The target is the endolytic peptidoglycan transglycosylase RlpA from Nitrobacteraceae, possibly a single domain of the protein. Its binding site spans several loops and the adjoining strands, and mixes hydrophobic side chains with arginines.

Target sequence: MRAAITRLSLVAAMLACEAAEAKPARKPLTSGYGVVSYYSHGNRVASGRRFDPHGMTAAHRWLPFGSRVRITRGRHSIVVIINDRGPFVRGRLFDLSLGAARAIGITTSGVANIHYEVLR

Starting design, a 63-residue minibinder: MEEEERRIEREFLEMLREGVEKFLEYMRAAAGDEEMRRRLIAGFIYSVRKDIDNFLEKMRRAQ

Predicted complex (target, then binder):
Amino acid sequence: MRAAITRLSLVAAMLACEAAEAKPARKPLTSGYGVVSYYSHGNRVASGRRFDPHGMTAAHRWLPFGSRVRITRGRHSIVVIINDRGPFVRGRLFDLSLGAARAIGITTSGVANIHYEVLR
Amino acid sequence: MEEEERRIEREFLEMLREGVEKFLEYMRAAAGDEEMRRRLIAGFIYSVRKDIDNFLEKMRRAQ
């Protein structure tokens, strides 16, 4: 009785663990590493909306507006919405809003190498 | 200067190469999602236009 219950519990735990690890059916569109910076001023973004420096947004050269991107640096992870274009300089992948930069901890350094995942 | 102009040209070509390679990666990842592909293409065209504009301005300043 106890051995059967223990084995059943182990299988249930393995299935629950596998289900938890498989909970995202959403594989990112793509992922990679890149350098980000941030900006805190401007009147409007390329999507035509008013720039909100306190939002969780970012600029990207060509990702569709409204794209969700998870950015990870060390133990910090955030999700930003693409609503602006640029940066148009080599070596930078995203420019974050000030709010996003604060949340990922790069306002002092000004730039950082990060891991990104473009979410579906 | 002529050397500065060659540097600007080389940098532009490398930026385009990197952009195309990344764009193709995203297009492959979006296989089967035609709406996403259309949006990616529109964004990439915009980026190429901005790169050309920046290149032309840099060349003008170098002359």

Two binder helices lie around the target's Trp62, reaching its Leu29 and Pro64 in one direction and its Arg61, Phe88 and Arg90 in another. All structures and outcomes here are computed predictions, and none has been tested experimentally. Each variant carries mutations in the binder and is compared with the template, the best design up to that point.

## Variant 1: positions 39, 40 and 54

Helix 2 takes methionine in place of Arg39, asparagine in place of Leu40 and aspartate in place of Asn54. Arg39 touches target Pro64 and hydrogen-bonds to the Phe65 backbone, Leu40 rests on target Trp62 and Pro64, and Asn54 grazes target Phe88.

Predicted affinity is much lower, and no reliable binding pose emerges. A polar group on Leu40's hydrophobic patch is a plausible cause, although the mutations cannot be separated.

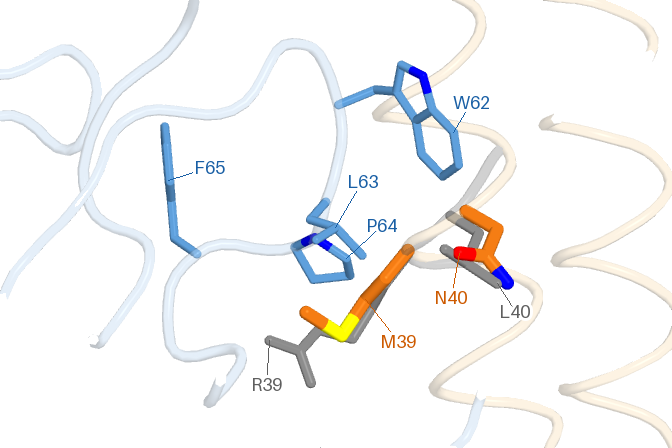
Methionine in place of Arg39 and asparagine in place of Leu40, laid onto the earlier pose, with old side chains gray, new ones orange and target Trp62, Leu63, Pro64 and Phe65 blue. Throughout, dashed lines are the polar contacts of just the one model drawn; only those that persist from model to model count as bonds in the text.

## Variant 2: position 36

This variant has tyrosine in place of Met36, a helix 2 residue that only brushes target Pro64.

It comes out ahead in the prediction and becomes the template. Tyr36 lies against target Leu29, Pro64 and Arg120, and binder Asp33 gains a salt bridge to Arg120, while binder Met15 leaves target Arg90. The broad ring probably covers surface that methionine leaves open.

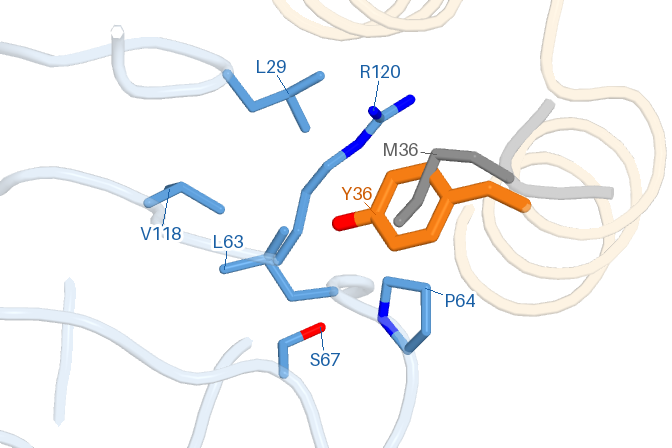
Tyrosine in place of Met36, with target Leu29, Pro64 and Arg120.

## Variant 3: positions 47, 50 and 51

The mutations, all in helix 2, are lysine in place of Ser47, tyrosine in place of Lys50 and glutamate in place of Asp51. Ser47 sits against target Arg61 and Trp62, Lys50 contacts target Phe88, and Asp51 forms a salt bridge with Arg61.

The variant ranks far worse and cannot be placed with confidence. One possible reason is that a long, positive lysine fits poorly beside Arg61.

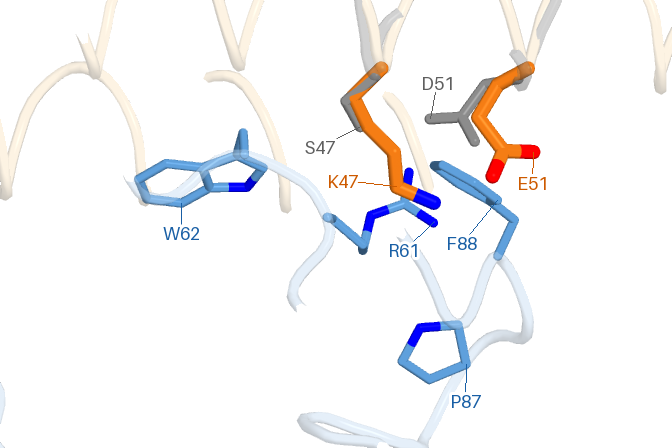
Lysine in place of Ser47 and glutamate in place of Asp51, laid onto the earlier pose near target Arg61, Trp62 and Phe88.

## Variant 4: position 40

The sole mutation is lysine in place of Leu40, which covers target Trp62 and Pro64.

It is predicted to impair binding severely, leaving the pose uncertain. This isolates position 40 and suggests that its hydrophobic patch cannot accommodate a charge.

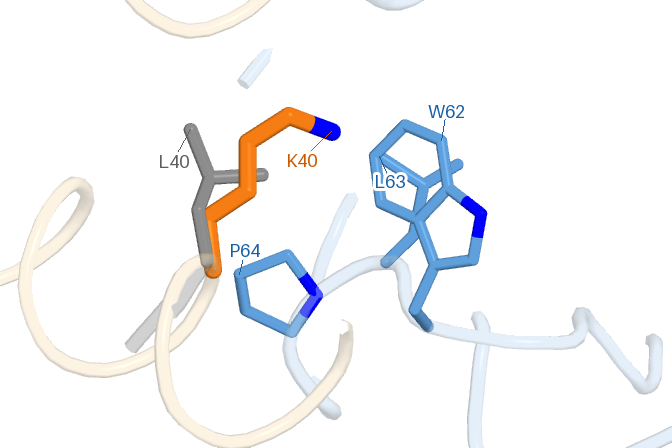
Lysine in place of Leu40, laid onto the earlier pose with target Trp62, Leu63 and Pro64.

## Variant 5: position 36

Here glycine stands in place of Tyr36, whose ring meets target Leu29, Pro64 and Arg120.

A weaker binder is expected, so tyrosine stays. Gly36 makes no lasting contact, and binder Asp33 loses its salt bridge to Arg120, while helix 1 gains some contacts and loses others. The result supports a role for the ring, though glycine may also loosen the helix.

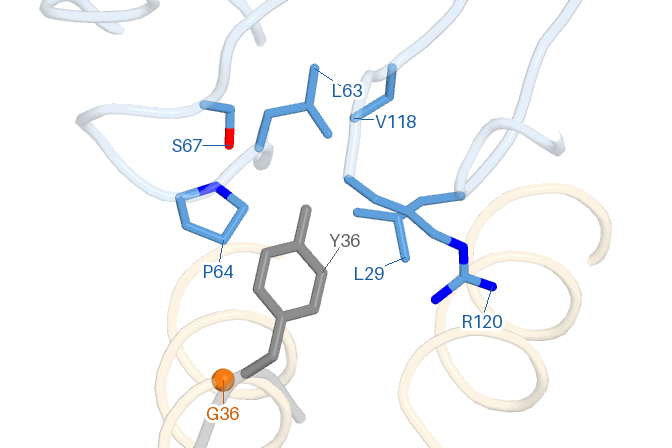
Glycine in place of Tyr36, with target Leu29, Pro64 and Arg120.

## Variant 6: positions 26, 33 and 40

This variant combines leucine in place of Tyr26, tyrosine in place of Asp33 and aspartate in place of Leu40. Tyr26, in helix 1, contacts target Thr30, Trp62, Leu63 and Val118. Asp33, in the loop, pairs with target Arg120, and Leu40 lies on target Trp62 and Pro64.

It falls far behind in the prediction, with no dependable pose. As in variant 4, a charge at position 40 could be enough to explain this.

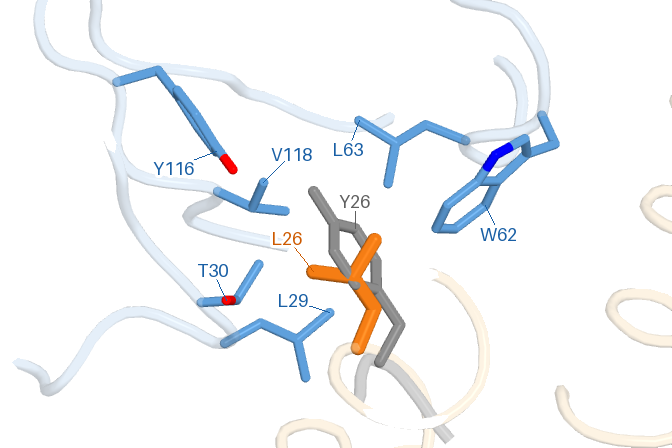
Leucine in place of Tyr26, laid onto the earlier pose with target Thr30, Trp62, Leu63 and Val118.

## Variant 7: position 26

Leucine in place of Tyr26 now appears alone, replacing the ring that touches target Thr30, Trp62, Leu63 and Val118.

Predicted affinity is higher, and the mutation is carried forward. Leu26 keeps the contacts with Thr30 and Trp62, and binder Met15 regains target Arg90. A smaller aliphatic side chain may let helix 1 settle more comfortably, a benefit hidden by the accompanying mutations in variant 6.

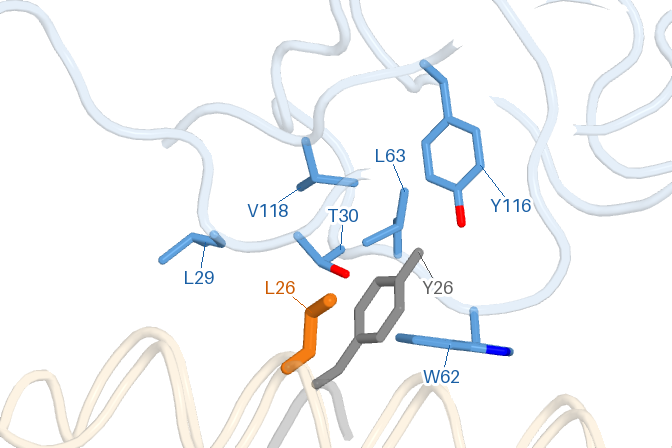
Leucine in place of Tyr26, with target Thr30, Trp62, Leu63 and Val118.

## Variant 8: positions 14, 33 and 40

The binder receives glutamine in place of Glu14, tyrosine in place of Asp33 and phenylalanine in place of Leu40. Glu14 and Asp33 form salt bridges with target Arg90 and Arg120, respectively, and Leu40 contacts target Trp62 and Pro64.

This variant is expected to be a much weaker binder, and its pose is unresolved. Phenylalanine may be too bulky at position 40, but removing the two acidic partners of the arginines could also contribute.

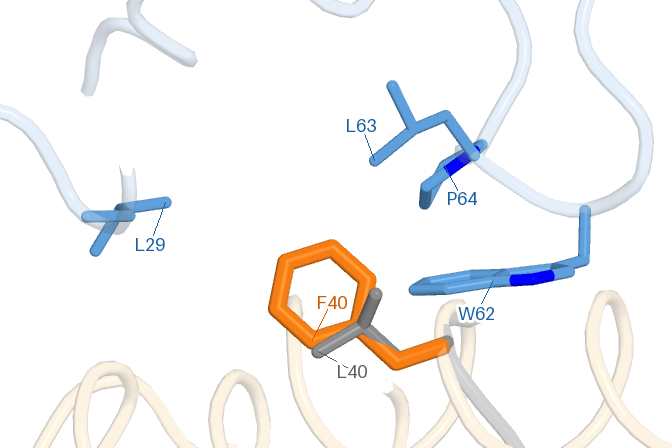
Phenylalanine in place of Leu40, with target Leu29, Trp62, Leu63 and Pro64.

## Variant 9: position 19

Helix 1 takes aspartate in place of Gly19, which scarcely reaches target Trp62.

The mutation is predicted to improve binding and joins the template. Asp19 rests against Trp62 and forms a salt bridge with target Arg61, and binder Met15 gains target Arg61 and Val89. Binder Asp51 loses its own bridge to Arg61, and binder Tyr46 leaves target Phe88. Position 19 seems the better place from which to pair with this arginine.

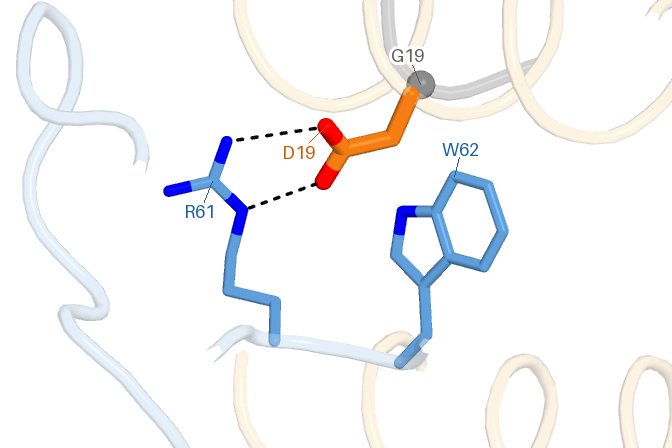
Aspartate in place of Gly19, with target Arg61 and Trp62.

## Variant 10: positions 11, 25 and 39

The mutations are aspartate in place of Glu11, lysine in place of Glu25 and glutamine in place of Arg39. Glu11 grazes target Arg90, Glu25 touches and hydrogen-bonds to target Thr30, and Arg39 contacts target Pro64 and the Phe65 backbone.

The variant ranks better, and all three are kept. Asp11 lies against Arg90, Lys25 touches Thr30 and hydrogen-bonds to the backbone of target Ser31, and Gln39 retains Pro64. Binder Lys22 moves from Thr30 to target Leu93, binder Leu26 gains target Val118, and binder Glu18 loses its salt bridge to Arg90. Helix 1 may fit better overall, but no single mutation can be credited.

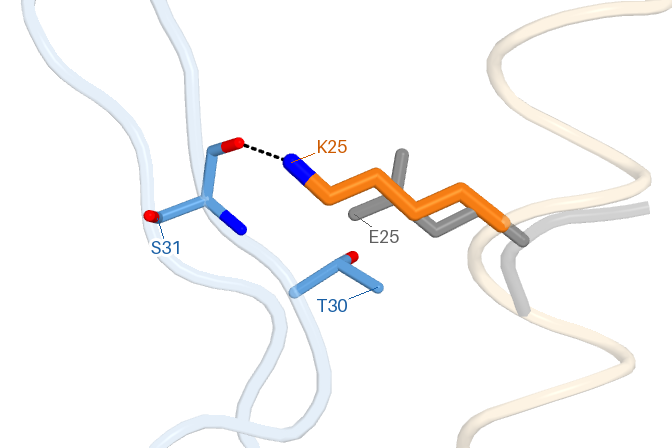
Lysine in place of Glu25, with target Thr30 and Ser31.

## Variant 11: positions 51, 53 and 54

Helix 2 carries threonine in place of Asp51, glutamate in place of Asp53 and aspartate in place of Asn54. Asp51 now only skims target Arg61 and Phe88, Asn54 brushes Phe88, and Asp53 has no stable contact.

Predicted affinity is about the same, and the template stands. Thr51 and Asp54 graze Phe88 and Glu53 remains free, so these positions appear peripheral.

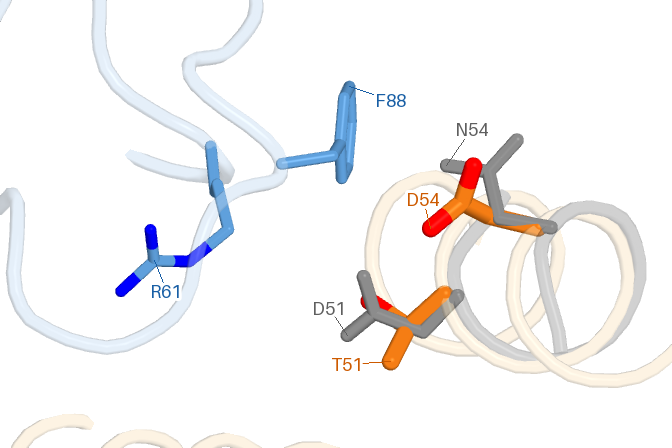
Threonine in place of Asp51 and aspartate in place of Asn54, with target Arg61 and Phe88.

## Variant 12: position 26

This variant has phenylalanine in place of Leu26, which sits among target Leu29, Thr30, Trp62 and Val118.

It ranks far worse. Phe26 touches target Leu63 instead of Leu29, reproducing the contacts of the original tyrosine. Binder Asp11 and Lys25 lose their packing against target Arg90 and Thr30, respectively. Both rings trail leucine, which suggests that aromatic bulk here disturbs the seating of helix 1.

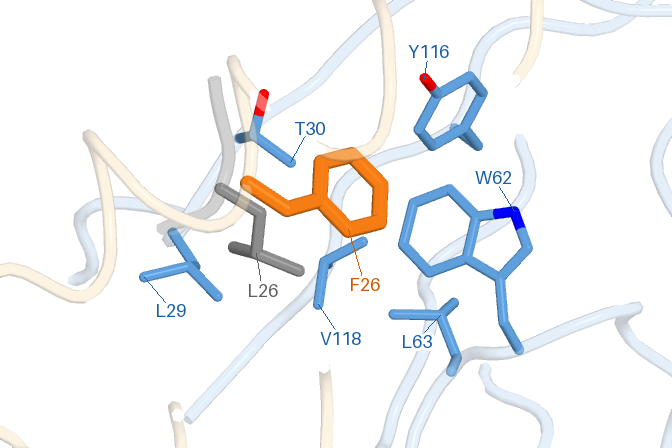
Phenylalanine in place of Leu26, with target Leu29, Thr30, Trp62, Leu63 and Val118.

## Variant 13: positions 5, 22 and 51

Arginine in place of Glu5 accompanies methionine in place of Lys22 and threonine in place of Asp51. Glu5 makes no persistent contact, Lys22 lies on target Trp62 and Leu93, and Asp51 skims target Arg61 and Phe88.

The variant comes out level in the prediction and is not adopted. Met22 reaches target His60, Trp62, Leu63 and Tyr116, while Arg5 stays free and Thr51 grazes Phe88. Binder Lys25 loses target Thr30 and Ser31, which may offset the new packing.

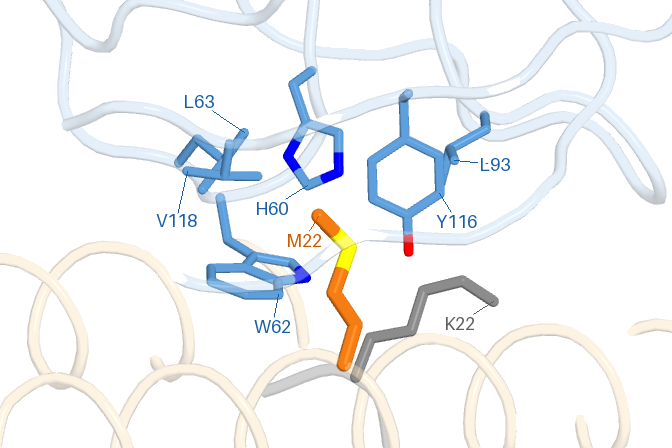
Methionine in place of Lys22, with target His60, Trp62, Leu63, Leu93 and Tyr116.

## Variant 14: position 46

Helix 2 takes aspartate in place of Tyr46, which leans on target Arg85.

Predicted binding hardly changes, and the template is retained. Asp46 has no steady partner, so the ring's contact with Arg85 probably contributes little.

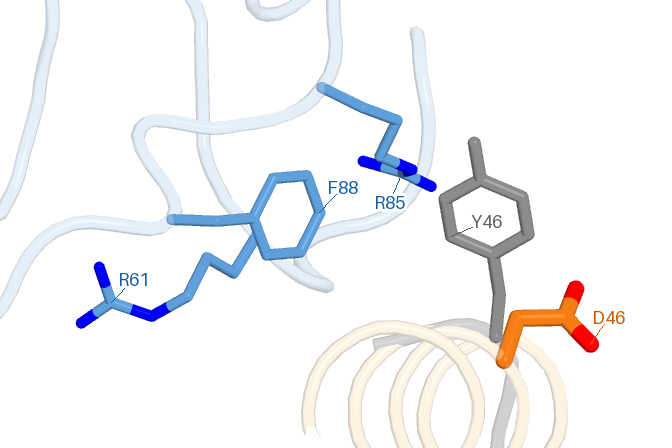
Aspartate in place of Tyr46, with target Arg61, Arg85 and Phe88.

## Variant 15: position 51

The mutation is glutamate in place of Asp51, which lightly touches target Arg61 and Phe88.

The variant ranks about the same and is set aside. The longer Glu51 reaches Phe88, and binder Asp19 adds packing against Arg61, without evident benefit. With Asp19 present, position 51 appears tolerant.

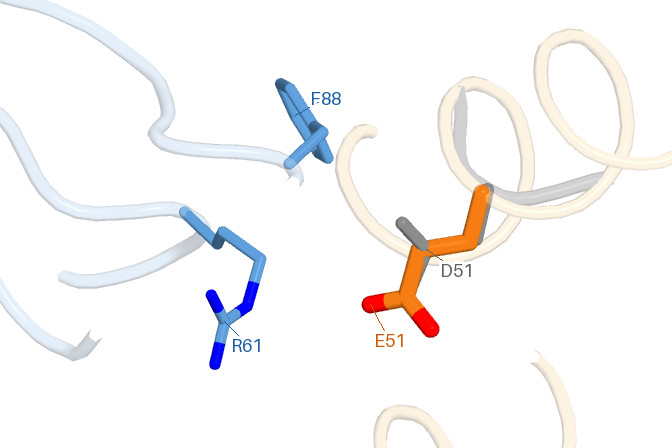
Glutamate in place of Asp51, with target Arg61 and Phe88.

## Variant 16: position 23

Helix 1 carries tyrosine in place of Phe23, a neighbor of target Trp62.

Similar affinity is expected, and phenylalanine stays. Tyr23 keeps the Trp62 contact, and its hydroxyl seems neither to help nor to interfere.

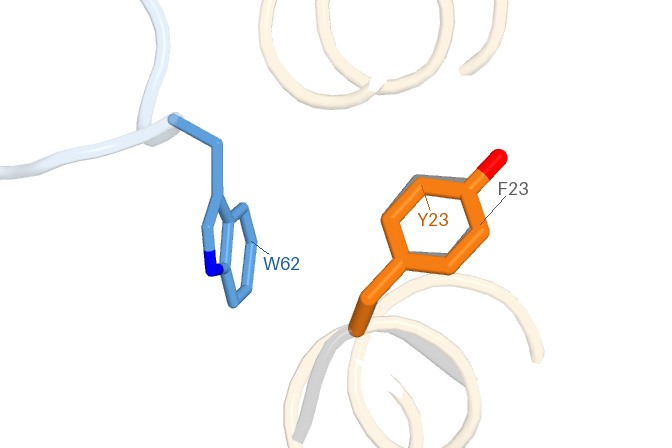
Tyrosine in place of Phe23, with target Trp62.

## Variant 17: position 9

Here isoleucine is in place of Glu9, a helix 1 residue without a stable target contact.

The prediction is essentially unchanged, as is the template. Ile9 also finds no partner, consistent with a position outside the interface.

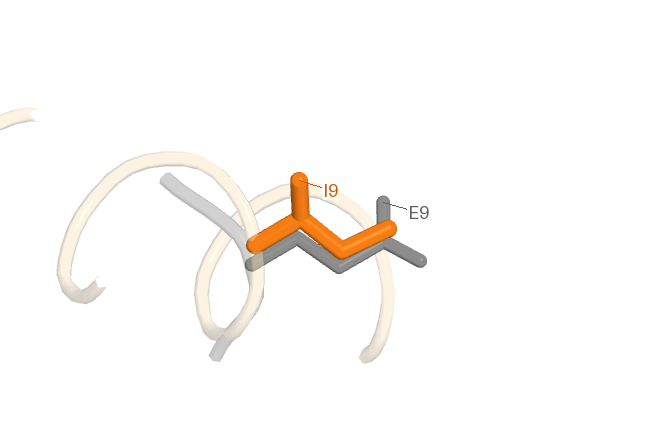
Isoleucine in place of Glu9, with no target residue near enough to be drawn.

## Variant 18: positions 11, 14 and 23

The mutations are lysine in place of Asp11, aspartate in place of Glu14 and aspartate in place of Phe23. Asp11 and Glu14 both contact target Arg90, and Phe23 rests on target Trp62.

Predicted affinity is far lower, and the pose shifts. Lys11 hardly reaches Arg90, although binder Asp14 and Glu18 form salt bridges with it. Asp23 still touches Trp62, while binder Lys25 and Leu26 lose packing against target Thr30 and Val118, respectively. Likely causes include a charge against the tryptophan and repulsion between Lys11 and Arg90, but neither is isolated.

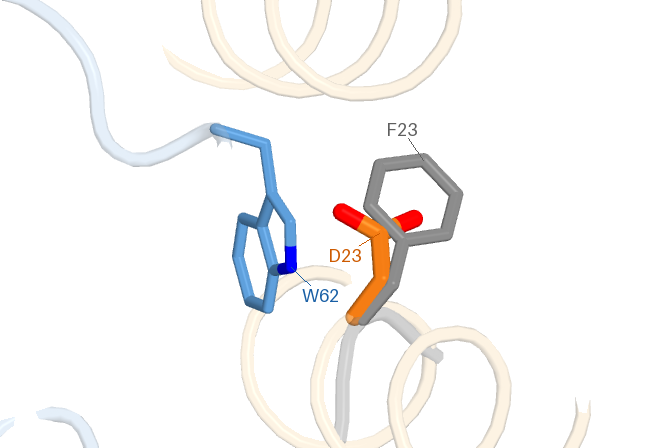
Aspartate in place of Phe23 beside target Trp62, with the old binder laid onto the new pose.

## Variant 19: position 14

Helix 1 takes proline in place of Glu14, which lies against target Arg90.

The variant comes out far behind in the prediction. Pro14 still touches Arg90, but binder Asp11 no longer does. That small change hardly explains the drop. More probably proline, which lacks a backbone amide hydrogen, distorts the helix.

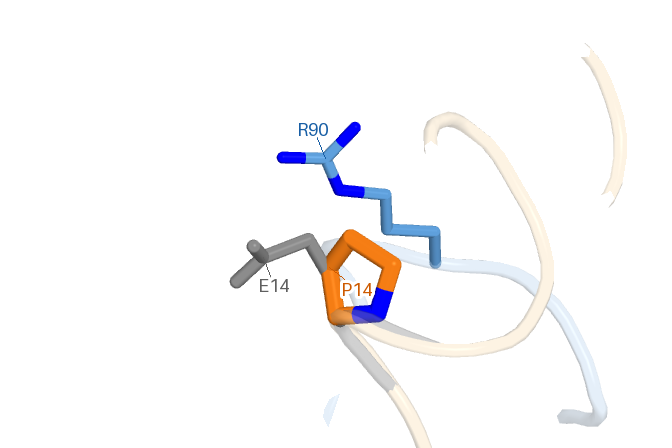
Proline in place of Glu14, with target Arg90.

## The final design

The best design is variant 10, which ranks far better than the start and has a confidently predicted interface. It differs from the start by carrying Asp11, Asp19, Lys25, Leu26, Tyr36 and Gln39.

Final sequence: MEEEERRIERDFLEMLREDVEKFLKLMRAAAGDEEYRRQLIAGFIYSVRKDIDNFLEKMRRAQ

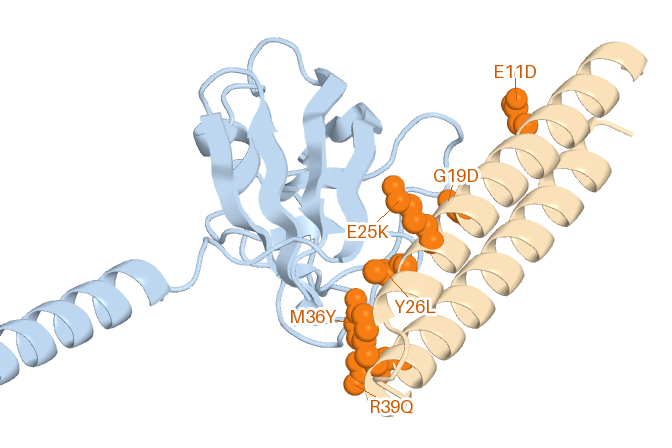
The whole final complex, with the target pale blue, the binder pale orange and side chains that differ from the start as orange spheres.

## What the target favors

The predictions favor a well-fitted hydrophobic core around target Trp62 and Pro64. Within it, the binder does best with leucine at positions 26 and 40, accepts phenylalanine or tyrosine at 23, and benefits from tyrosine at 36, spanning target Leu29, Pro64 and Arg120. Binder Met15 and Phe44 also line the interface, although neither is varied.

Around this core, the favored design sets acidic residues against the target's arginines. The clearest case is aspartate at 19, paired with Arg61. Binder Asp33 near Arg120 and binder Asp11 and Glu14 near Arg90 fit the same pattern, with less direct support. Binder positions 5, 9, 46, 51, 53 and 54 appear to leave room for change.

The predictions argue against a charge at 40, an aromatic ring at 26, glycine at 36 and proline at 14. Combined mutations also cast doubt on asparagine or phenylalanine at 40, aspartate at 23 and lysine at 11 or 47. Added contacts alone do not reliably raise predicted affinity, which appears to depend more on side chains of suitable size and charge, presented on intact helices.